# Mutating a minibinder against a GYD family protein

The target was a GYD family protein from Chloroflexota: MPTYVILMHWTDQGVRAAADSVTRYRQAKAMFEPAGAIFKGIWWTTGPYDLMAVVEAPDEETLSVSLLQLAGTGNIRTESYRAFTETEAEQLFNKLR

The starting design was an 89-residue minibinder: SPRVYDVTDPDELEAYYQDLERRGEAIFAEEDDLLVAAKGMGRLFNLVADFVKAHVDDPELQDRVLVEGSRRLSIVTKEALERRAAAAQ

Modelled complex:
């Protein structure tokens, strides 16, 4: 199943309730799972982004709908990236052989 | 309108989930624009979080209602999208 990296920023609304962030993560997990999206990891980060997650999803459309619902909460803005695992990257670069 | 459900009662808890489901279904019934509908569902997810914070004292019950209510709303979205895809064919 394709892997995505999700980089996230708090909105002004989200940062005001940051103490609830772990509870909101559990809600987001429940929001994503019926669509087939699986959180592989989540981190609260100190750099230019406030959170980072690794998610598997069956396709980009499924992930995008879940991210739109998350954005609709008004707490977070996201940037997503299609990511290739070590195994996938090896397969991809072997085609250059 | 807002109804205060006593979620320690199994029948009221189920009625609460069914109310959430009906509200989610109404969003997709009223909005043709998928982006607008999905953002509207985001507001319902907030209402579940607000409800458990305001009306449920037991942290374990808070978590269960939050997770199950959110799961049910996500299923509403999934089924609505499936219906729209079928209608477009």
């Amino acid at each position: 199943m394709p892997t995505y990296v999700i980089l996230m920023h708090w909105t002004d609304q989200g940062v005001r309730a940051a103490a609830d962030s772990v509870t909101r993560y559990r809600q987001a997990k429940a929001m994503f799972e019926p669509a087939g999206a699986i959180f592989k990891g989540i981190w609260w980060t100190t750099g230019p982004y406030d959170l980072m997650a690794v998610v598997e999803a069956p396709d980009e459309e499924t992930l995008s709908v879940s991210l739109l619902q998350l954005a609709g909460t008004g707490n977070i803005r996201t940037e997503s990236y299609r990511a290739f695992t070590e195994t996938e990257a090896e397969q991809l670069f072997n085609k250059l052989r | 309108s807002p109804r205060v459900y006593d979620v320690t009662d199994p029948d009221e808890l189920e009625a609460y989930y069914q109310d959430l489901e009906r509200r989610g279904e109404a969003i997709f019934a009223e909005e043709d624009d998928l982006l607008v509908a999905a953002k509207g569902m985001g507001r319902l997810f907030n209402l579940v979080a607000d409800f458990v914070k305001a009306h449920v004292d037991d942290p374990e019950l808070q978590d269960r209602v939050l997770v199950e209510g959110s799961r049910r709303l996500s299923i509403v979205t999934k089924e609505a999208l499936e219906r729209r895809a079928a209608a477009a064919q």

The site was largely helical. Target Met31, Pro34, Val65 and Leu68 offered nonpolar surface, target Gln27 and Gln69 offered hydrogen bonds, and target Asp20 and Arg26 supplied charge. The binder faced it with helices 2 and 3.

Structures and effects on binding were all computed with a model, and none was measured. Each trial was compared with the working design, the best binder up to that point. Residues belong to the binder unless marked as the target's.

## Trial 1: p.Thr77Gly + p.Leu81Arg

On helix 3, Thr77 hydrogen-bonded to target Gln69, and Leu81 rested against target Val65. Per the model, the mutations probably left affinity about the same, and the starting design was kept.

Gly77 had no steady contact, but Arg81 lay against target Val65 and took over the bond to target Gln69, while Lys78 reached target Ala35. Arginine's long stem and polar tip may have covered both jobs.

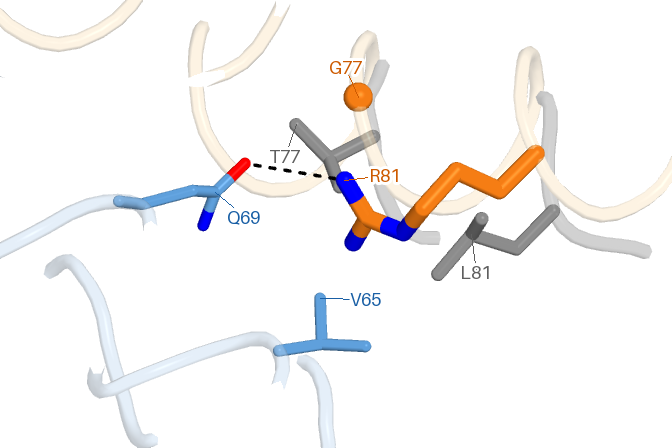
Mutations p.Thr77Gly + p.Leu81Arg beside target Val65 and Gln69, with old side chains gray, new ones orange and target residues blue. Only one of the repeated predictions is pictured each time, with dashes for its possible hydrogen bonds; the description keeps to bonds found in a majority of the models.

## Trial 2: p.Asp63Glu + p.Ser74Gln

Also on helix 3, Asp63 formed a salt bridge with target Arg26. Ser74 sat against target Met31 and Pro34, hydrogen-bonding to the methionine's backbone. The pair was predicted to weaken binding and was dropped.

Glu63 only grazed target Arg26. Gln74 kept serine's contacts and added bonds to target Ser66 and Gln69, but Ile75 and Thr77 lost packing. The longer side chain may have gained its bonds at its neighbors' expense.

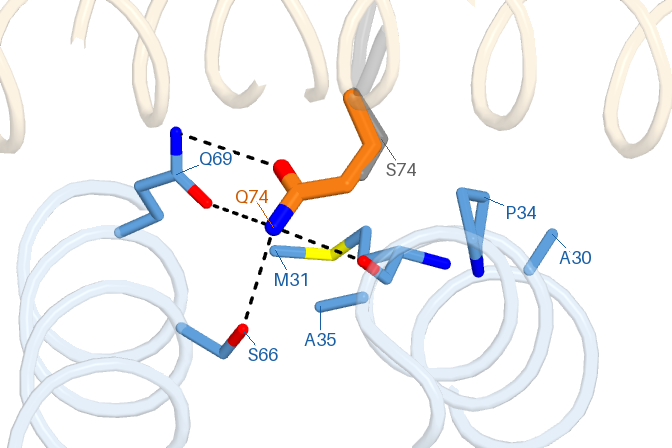
Mutation p.Ser74Gln among target Met31, Pro34, Ser66 and Gln69.

## Trial 3: p.Gly42Arg + p.Ser74Asn

Gly42, on helix 2, lightly touched target Gln69, Gly72 and Thr73, while Ser74 bonded to the backbone of target Met31. When these mutations went in, predicted affinity fell sharply, and they were discarded.

The model could not place the binder reliably. Arginine plausibly found no room where glycine had let the helices approach closely, although Asn74 may have contributed.

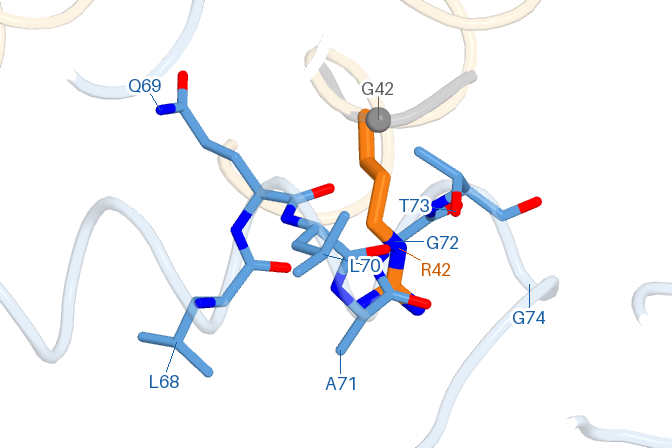
Mutation p.Gly42Arg, laid onto the earlier design's pose, near target Gln69, Gly72 and Thr73.

## Trial 4: p.Phe45Leu + p.Val67Glu

Phe45, on helix 2, nestled against target Met31 and Gln69, with a backbone hydrogen bond to target Gln27. Val67, on helix 3, covered target Ala30. In the prediction, this mutant looked like a large step backward and was set aside.

No dependable binding arrangement emerged. Shrinking a central ring and putting a charge against nonpolar surface could each have been costly.

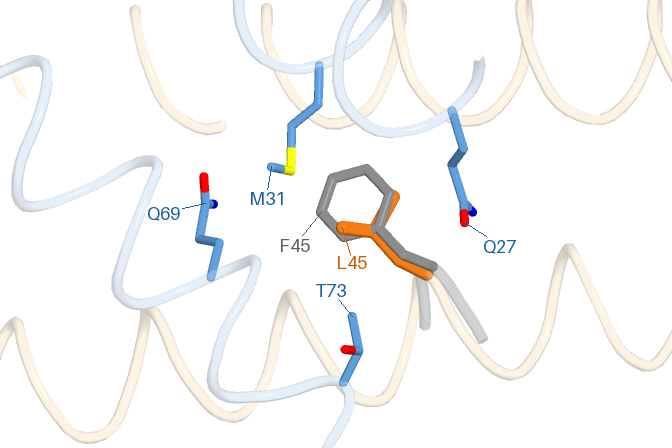
Mutation p.Phe45Leu with target Gln27, Met31, Gln69 and Thr73.

## Trial 5: p.Phe45Trp + p.Ser70Met

Phe45 lay against target Met31 and Gln69, and Ser70, on helix 3, hydrogen-bonded to target Gln27. The variant's computed affinity decreased greatly relative to the working design, which stayed.

Its position on the target was uncertain. Both replacements were bulkier, so crowding was a reasonable guess, and methionine also lacked serine's hydroxyl.

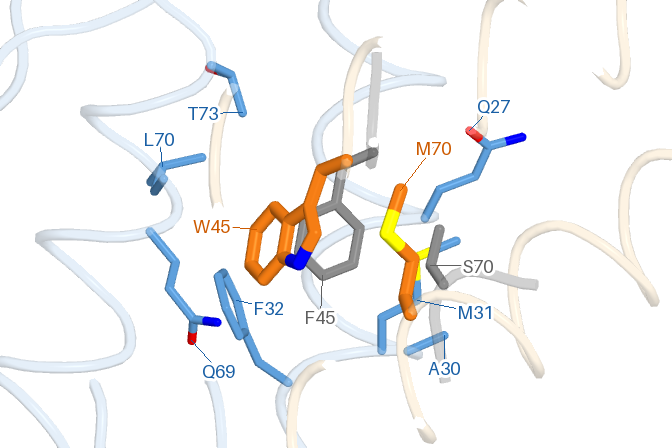
Mutations p.Phe45Trp + p.Ser70Met near target Gln27, Ala30, Met31 and Gln69.

## Trial 6: p.Phe45Leu + p.Asp63Ser

Here the mutations replaced the ring touching target Met31 and Gln69 and the acid paired with target Arg26. In the model, this set fell far short of the working design and was not kept.

Leu45 retained the backbone bond but leaned on target Gln27 and Thr73 instead of the ring's partners. Ser63 made no salt bridge. Leucine probably filled the space less well, though the lost charge could also have mattered.

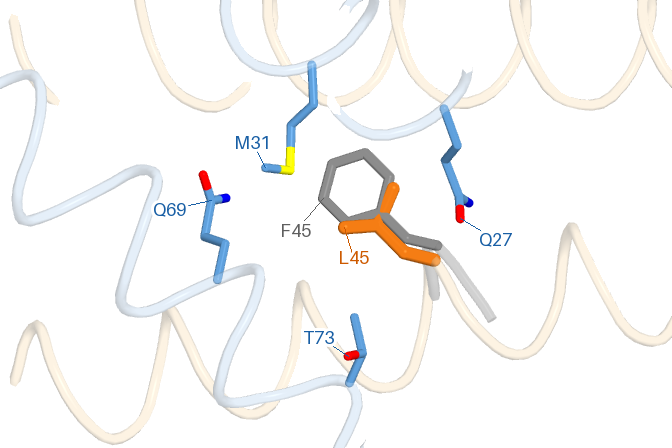
Mutation p.Phe45Leu among target Gln27, Met31, Gln69 and Thr73.

## Trial 7: p.Phe45Trp + p.Asp63Ala

The same positions changed again: Phe45, against target Met31 and Gln69, and Asp63, opposite target Arg26. Per the model, the pair probably lowered affinity a great deal, so it was dropped.

The complex was too uncertain to read. Every variant replacing Phe45 had fared badly, suggesting a space sized for phenylalanine, although each had carried a second mutation.

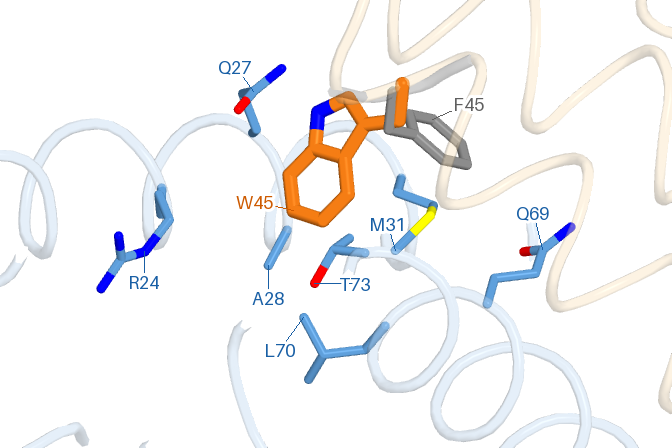
Mutation p.Phe45Trp beside target Gln27, Met31, Gln69 and Thr73.

## Trial 8: p.Ala49Phe + p.Asp63Glu

Ala49, on helix 2, scarcely reached target Gln27, and Asp63 paired with target Arg26. The mutations were predicted to improve binding, and both entered the working design.

Phe49 spread across target Asp20, Thr23 and Arg24, whereas Glu63 only brushed target Arg26. Even polar side chains have carbon segments that a ring can cover. That added packing was the likelier source of the gain, but neither mutation was tested alone.

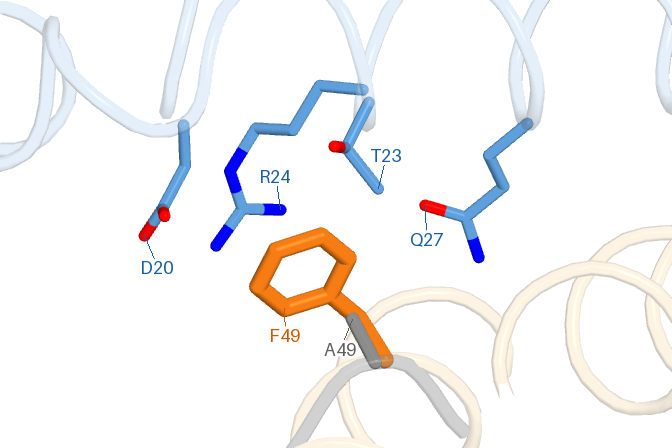
Mutation p.Ala49Phe with target Asp20, Thr23, Arg24 and Gln27.

## Trial 9: p.Ser74Gly + p.Leu81Val

Ser74 touched target Met31 and Pro34, bonding to the former's backbone, and Leu81 met target Val65. With both mutations in the binder, modelled affinity rose, and this variant became the working design.

Gly74 gave up the bond, while Val81 stayed on target Val65. Leu34 now reached that valine too, and Glu63 formed a salt bridge with target Arg26, though Ala38 eased off target Leu68. Smaller side chains may have let the helices settle more favorably.

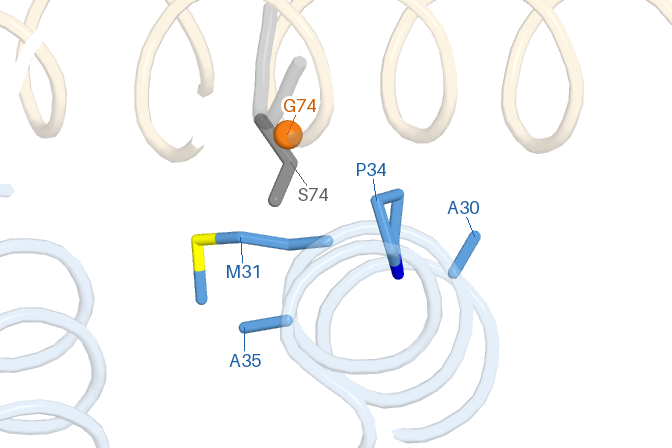
Mutation p.Ser74Gly opposite target Ala30, Met31, Pro34 and Ala35.

## Trial 10: p.His55Val + p.Thr77Ser

His55, on helix 2, had no lasting target contact, while Thr77 touched and hydrogen-bonded to target Gln69. Frankly, the modelled mutant looked like a major setback, and it was discarded.

It had no reliable placement, and the earlier contacts did not explain so large a loss. Valine, a poor helix former, might have disturbed the binder's own fold.

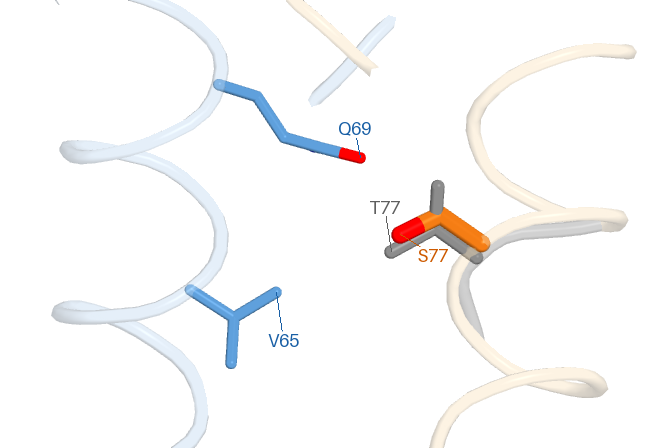
Mutation p.Thr77Ser, laid onto the earlier design's pose, beside target Val65 and Gln69.

## Trial 11: p.Leu35Val + p.Arg43Glu

On helix 2, Leu35 leaned on target Leu68, and Arg43 skimmed target Gly72. The variant's predicted affinity roughly matched that of the working design, which was retained.

Both new residues made the same contacts as the old, although Leu34 lost its packing against target Val65. Position 35 apparently accepted a smaller hydrophobe, and position 43 seemed too peripheral for its charge to matter much.

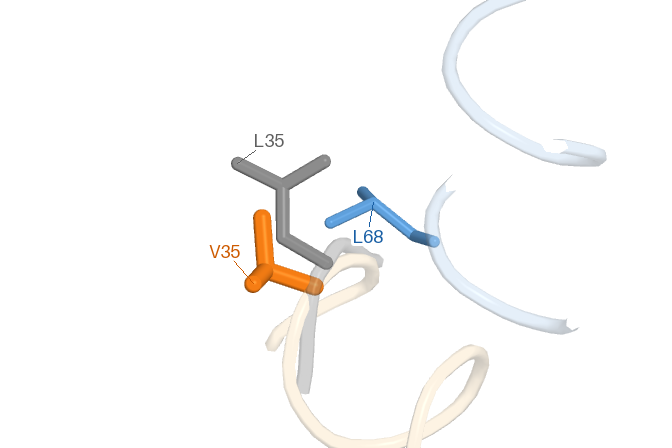
Mutation p.Leu35Val next to target Leu68.

## Trial 12: p.Leu35Val + p.Gly42His

Leu35 contacted target Leu68, and Gly42 lay close to target Gln69, Gly72 and Thr73. This set greatly underperformed the working design in the model and was dropped.

No trustworthy complex was obtained. Because Val35 had just been tolerated, suspicion fell on His42. Like arginine before it, histidine probably needed more room than the facing target helix allowed.

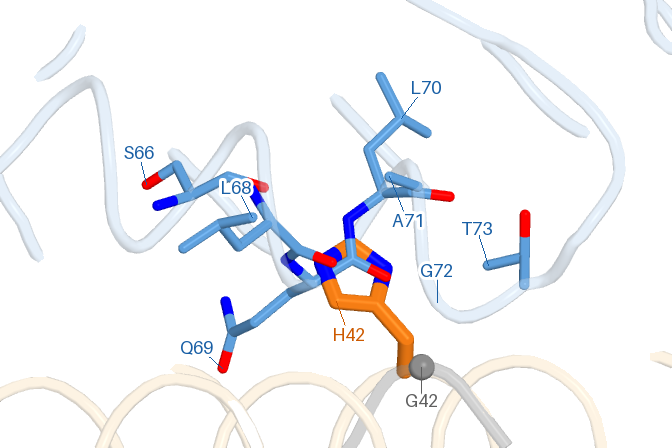
Mutation p.Gly42His, laid onto the earlier design's pose, near target Leu68, Gln69, Gly72 and Thr73.

## Trial 13: p.Lys53His + p.Thr77Tyr

Lys53, on helix 2, formed a salt bridge with target Asp20, and Thr77 bonded to target Gln69. According to the model, the mutations probably cut affinity severely, and neither was kept.

His53 lost steady contact. Tyr77 lay against target Val65 and Gln69 without the hydrogen bond, and Met41 slipped off that glutamine, though Ala38 regained target Leu68. The new packing evidently did not compensate, perhaps because of the lost polar interactions or tyrosine's bulk.

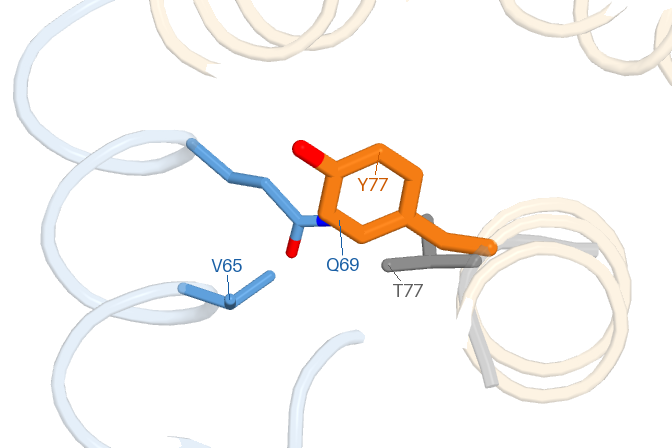
Mutation p.Thr77Tyr with target Val65 and Gln69.

## Trial 14: p.Ser70Thr + p.Thr77Ala

Ser70 and Thr77 hydrogen-bonded to target Gln27 and Gln69, respectively. In the prediction, the mutant looked like a wash, leaving the working design unchanged.

Thr70 preserved its bond and added packing against target Gln27, Ala30 and Met31. Ala77 hardly reached target Gln69, and Val67 came off target Ala30. Gains and losses may have cancelled.

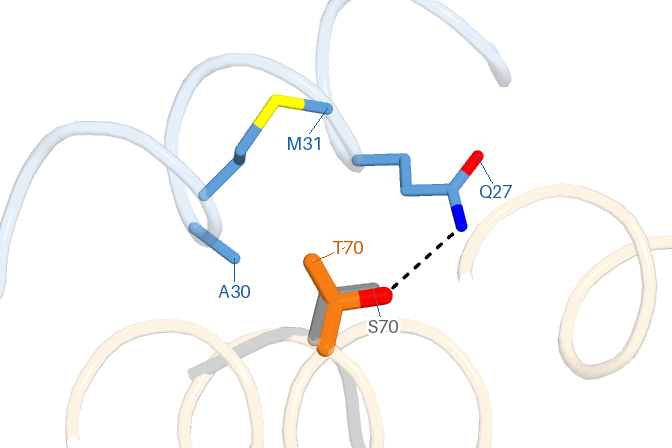
Mutation p.Ser70Thr beside target Gln27, Ala30 and Met31.

## Trial 15: p.Lys39His + p.Arg71Ile

Lys39, on helix 2, by now only brushed target Leu68 and Gly72. Arg71, on helix 3, grazed target Ala30 and Pro34. The variant's computed affinity was about level with the working design's, and it was not adopted.

His39 met target Ala71 and Gly72, Ile71 met target Ala30, and Ala38 reached target Val65. These extra contacts, possibly too peripheral, brought no clear benefit.

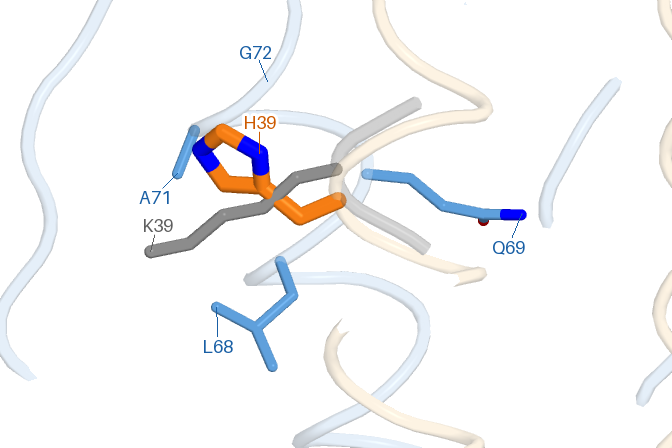
Mutation p.Lys39His near target Leu68, Gln69, Ala71 and Gly72.

## Trial 16: p.Met41Gln + p.Ser70Asn

Met41, on helix 2, rested on target Gln69, and Ser70 bonded to target Gln27. This set stood far below the working design in predicted binding and was discarded.

Gln41 still touched target Gln69, but Thr77 lost its packing there. Asn70 lay against target Gln27 and Met31 without the hydrogen bond. Losing that bond, or making position 41 more polar, may have outweighed new helix 2 contacts with target Glu61, Ser64 and Val65.

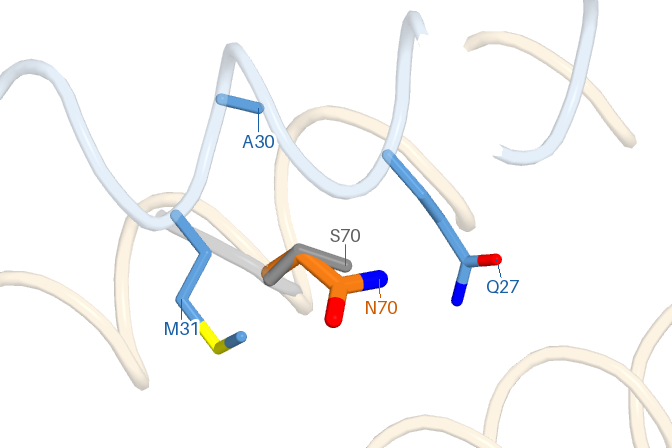
Mutation p.Ser70Asn with target Gln27, Ala30 and Met31.

## Trial 17: p.Leu35Phe + p.Phe49Leu

Leu35 touched target Leu68, and Phe49 covered target Asp20, Thr23 and Arg24. The exchange had no clear effect on predicted binding, so the working design stood.

Phe35 stayed on target Leu68, while Leu49 kept only target Asp20. Lys39 gained target Gly72, but the Glu63 salt bridge and Val67 packing disappeared. Position 49 apparently did not require a ring, unless Phe35 was compensating.

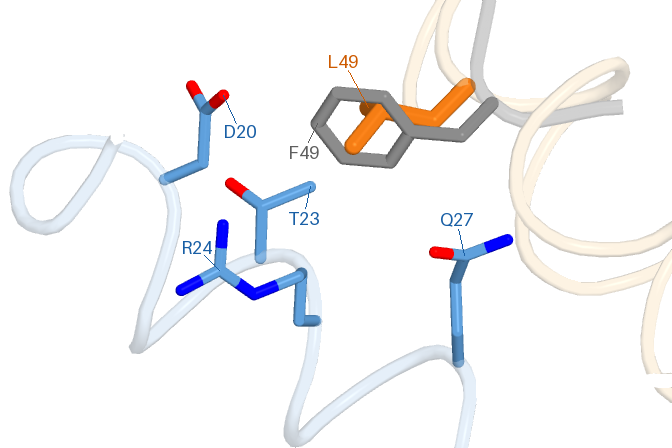
Mutation p.Phe49Leu opposite target Asp20, Thr23, Arg24 and Gln27.

## Trial 18: p.Ala38Ser + p.Lys53Tyr

Ala38, on helix 2, lightly touched target Val65, Leu68 and Gln69, and Lys53 paired with target Asp20. When the mutations were introduced, expected affinity fell, and they were dropped.

Ser38 remained a marginal contact, while Tyr53 traded the salt bridge for packing against target Thr23. The Glu63 salt bridge and Thr77 packing also went. As in trial 13, removing the positive charge opposite target Asp20 was a plausible cause.

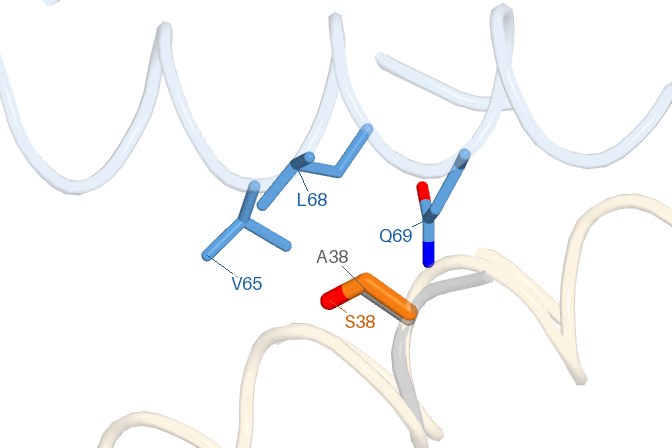
Mutation p.Ala38Ser beside target Val65, Leu68 and Gln69.

## Trial 19: p.Ser70Ala + p.Ile75Leu

On helix 3, Ser70 bonded to target Gln27, and Ile75 rested on target Pro34. The modelled mutant looked like a step backward and was not kept.

Leu75 maintained the proline contact. Ala70 fitted against target Gln27, Ala30 and Met31 but had no hydroxyl to offer. The missing bond was the likelier cost, though leucine's different shape could have contributed.

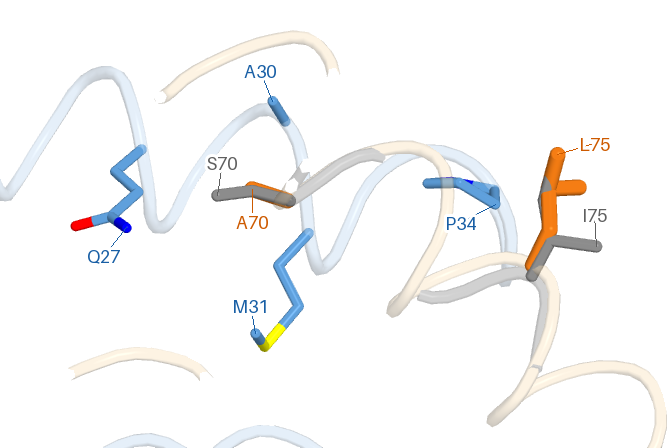
Mutations p.Ser70Ala + p.Ile75Leu with target Gln27, Ala30, Met31 and Pro34.

## The resulting design

The best design overall carried p.Ala49Phe + p.Asp63Glu + p.Ser74Gly + p.Leu81Val, from trials 8 and 9. It was predicted to bind better than the start, and its interface was modelled with confidence.

Its sequence was: SPRVYDVTDPDELEAYYQDLERRGEAIFAEEDDLLVAAKGMGRLFNLVFDFVKAHVDDPELQERVLVEGSRRLGIVTKEAVERRAAAAQ

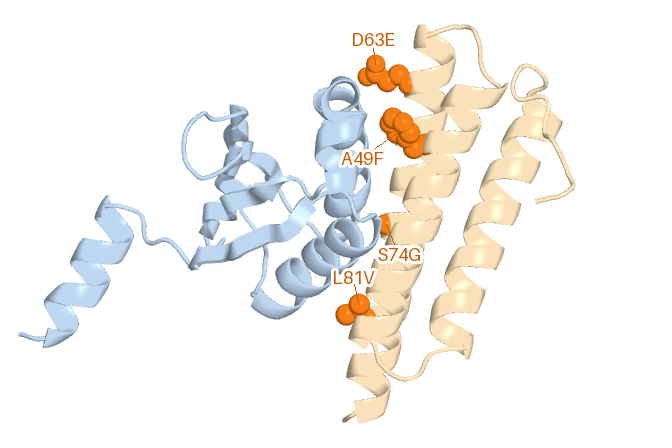
The whole final complex, with the target pale blue, the binder pale orange and side chains that differ from the start as orange spheres.

## What this target wants from a binder

Because mutations came in pairs, preferences at single positions remained inferences. At the center, the predictions favored phenylalanine at 45 against target Met31 and Gln69, glycine at 42 beside target Gly72, and a small hydroxyl side chain, serine or threonine, at 70 to bond with target Gln27. Asn46, never varied, bonded to target Arg24 and the backbone of target Thr73.

At the charged end, they favored lysine at 53 opposite target Asp20 and a sizable hydrophobe at 49. An acid at 63 suited target Arg26, although that salt bridge came and went. Elsewhere, they favored nonpolar side chains at 35, 67, 75 and 81, facing target Leu68, Ala30, Pro34 and Val65, respectively, and small residues at 74 and 77.

The predictions argued against bulk at 42, 74 or 77, resizing Phe45, and removing either the charge at 53 or the hydroxyl at 70. They also counselled caution with glutamine at 41, valine at 55 and glutamate at 67. Overall, they favored a close fit that preserved the key polar pairings over simply adding contacts.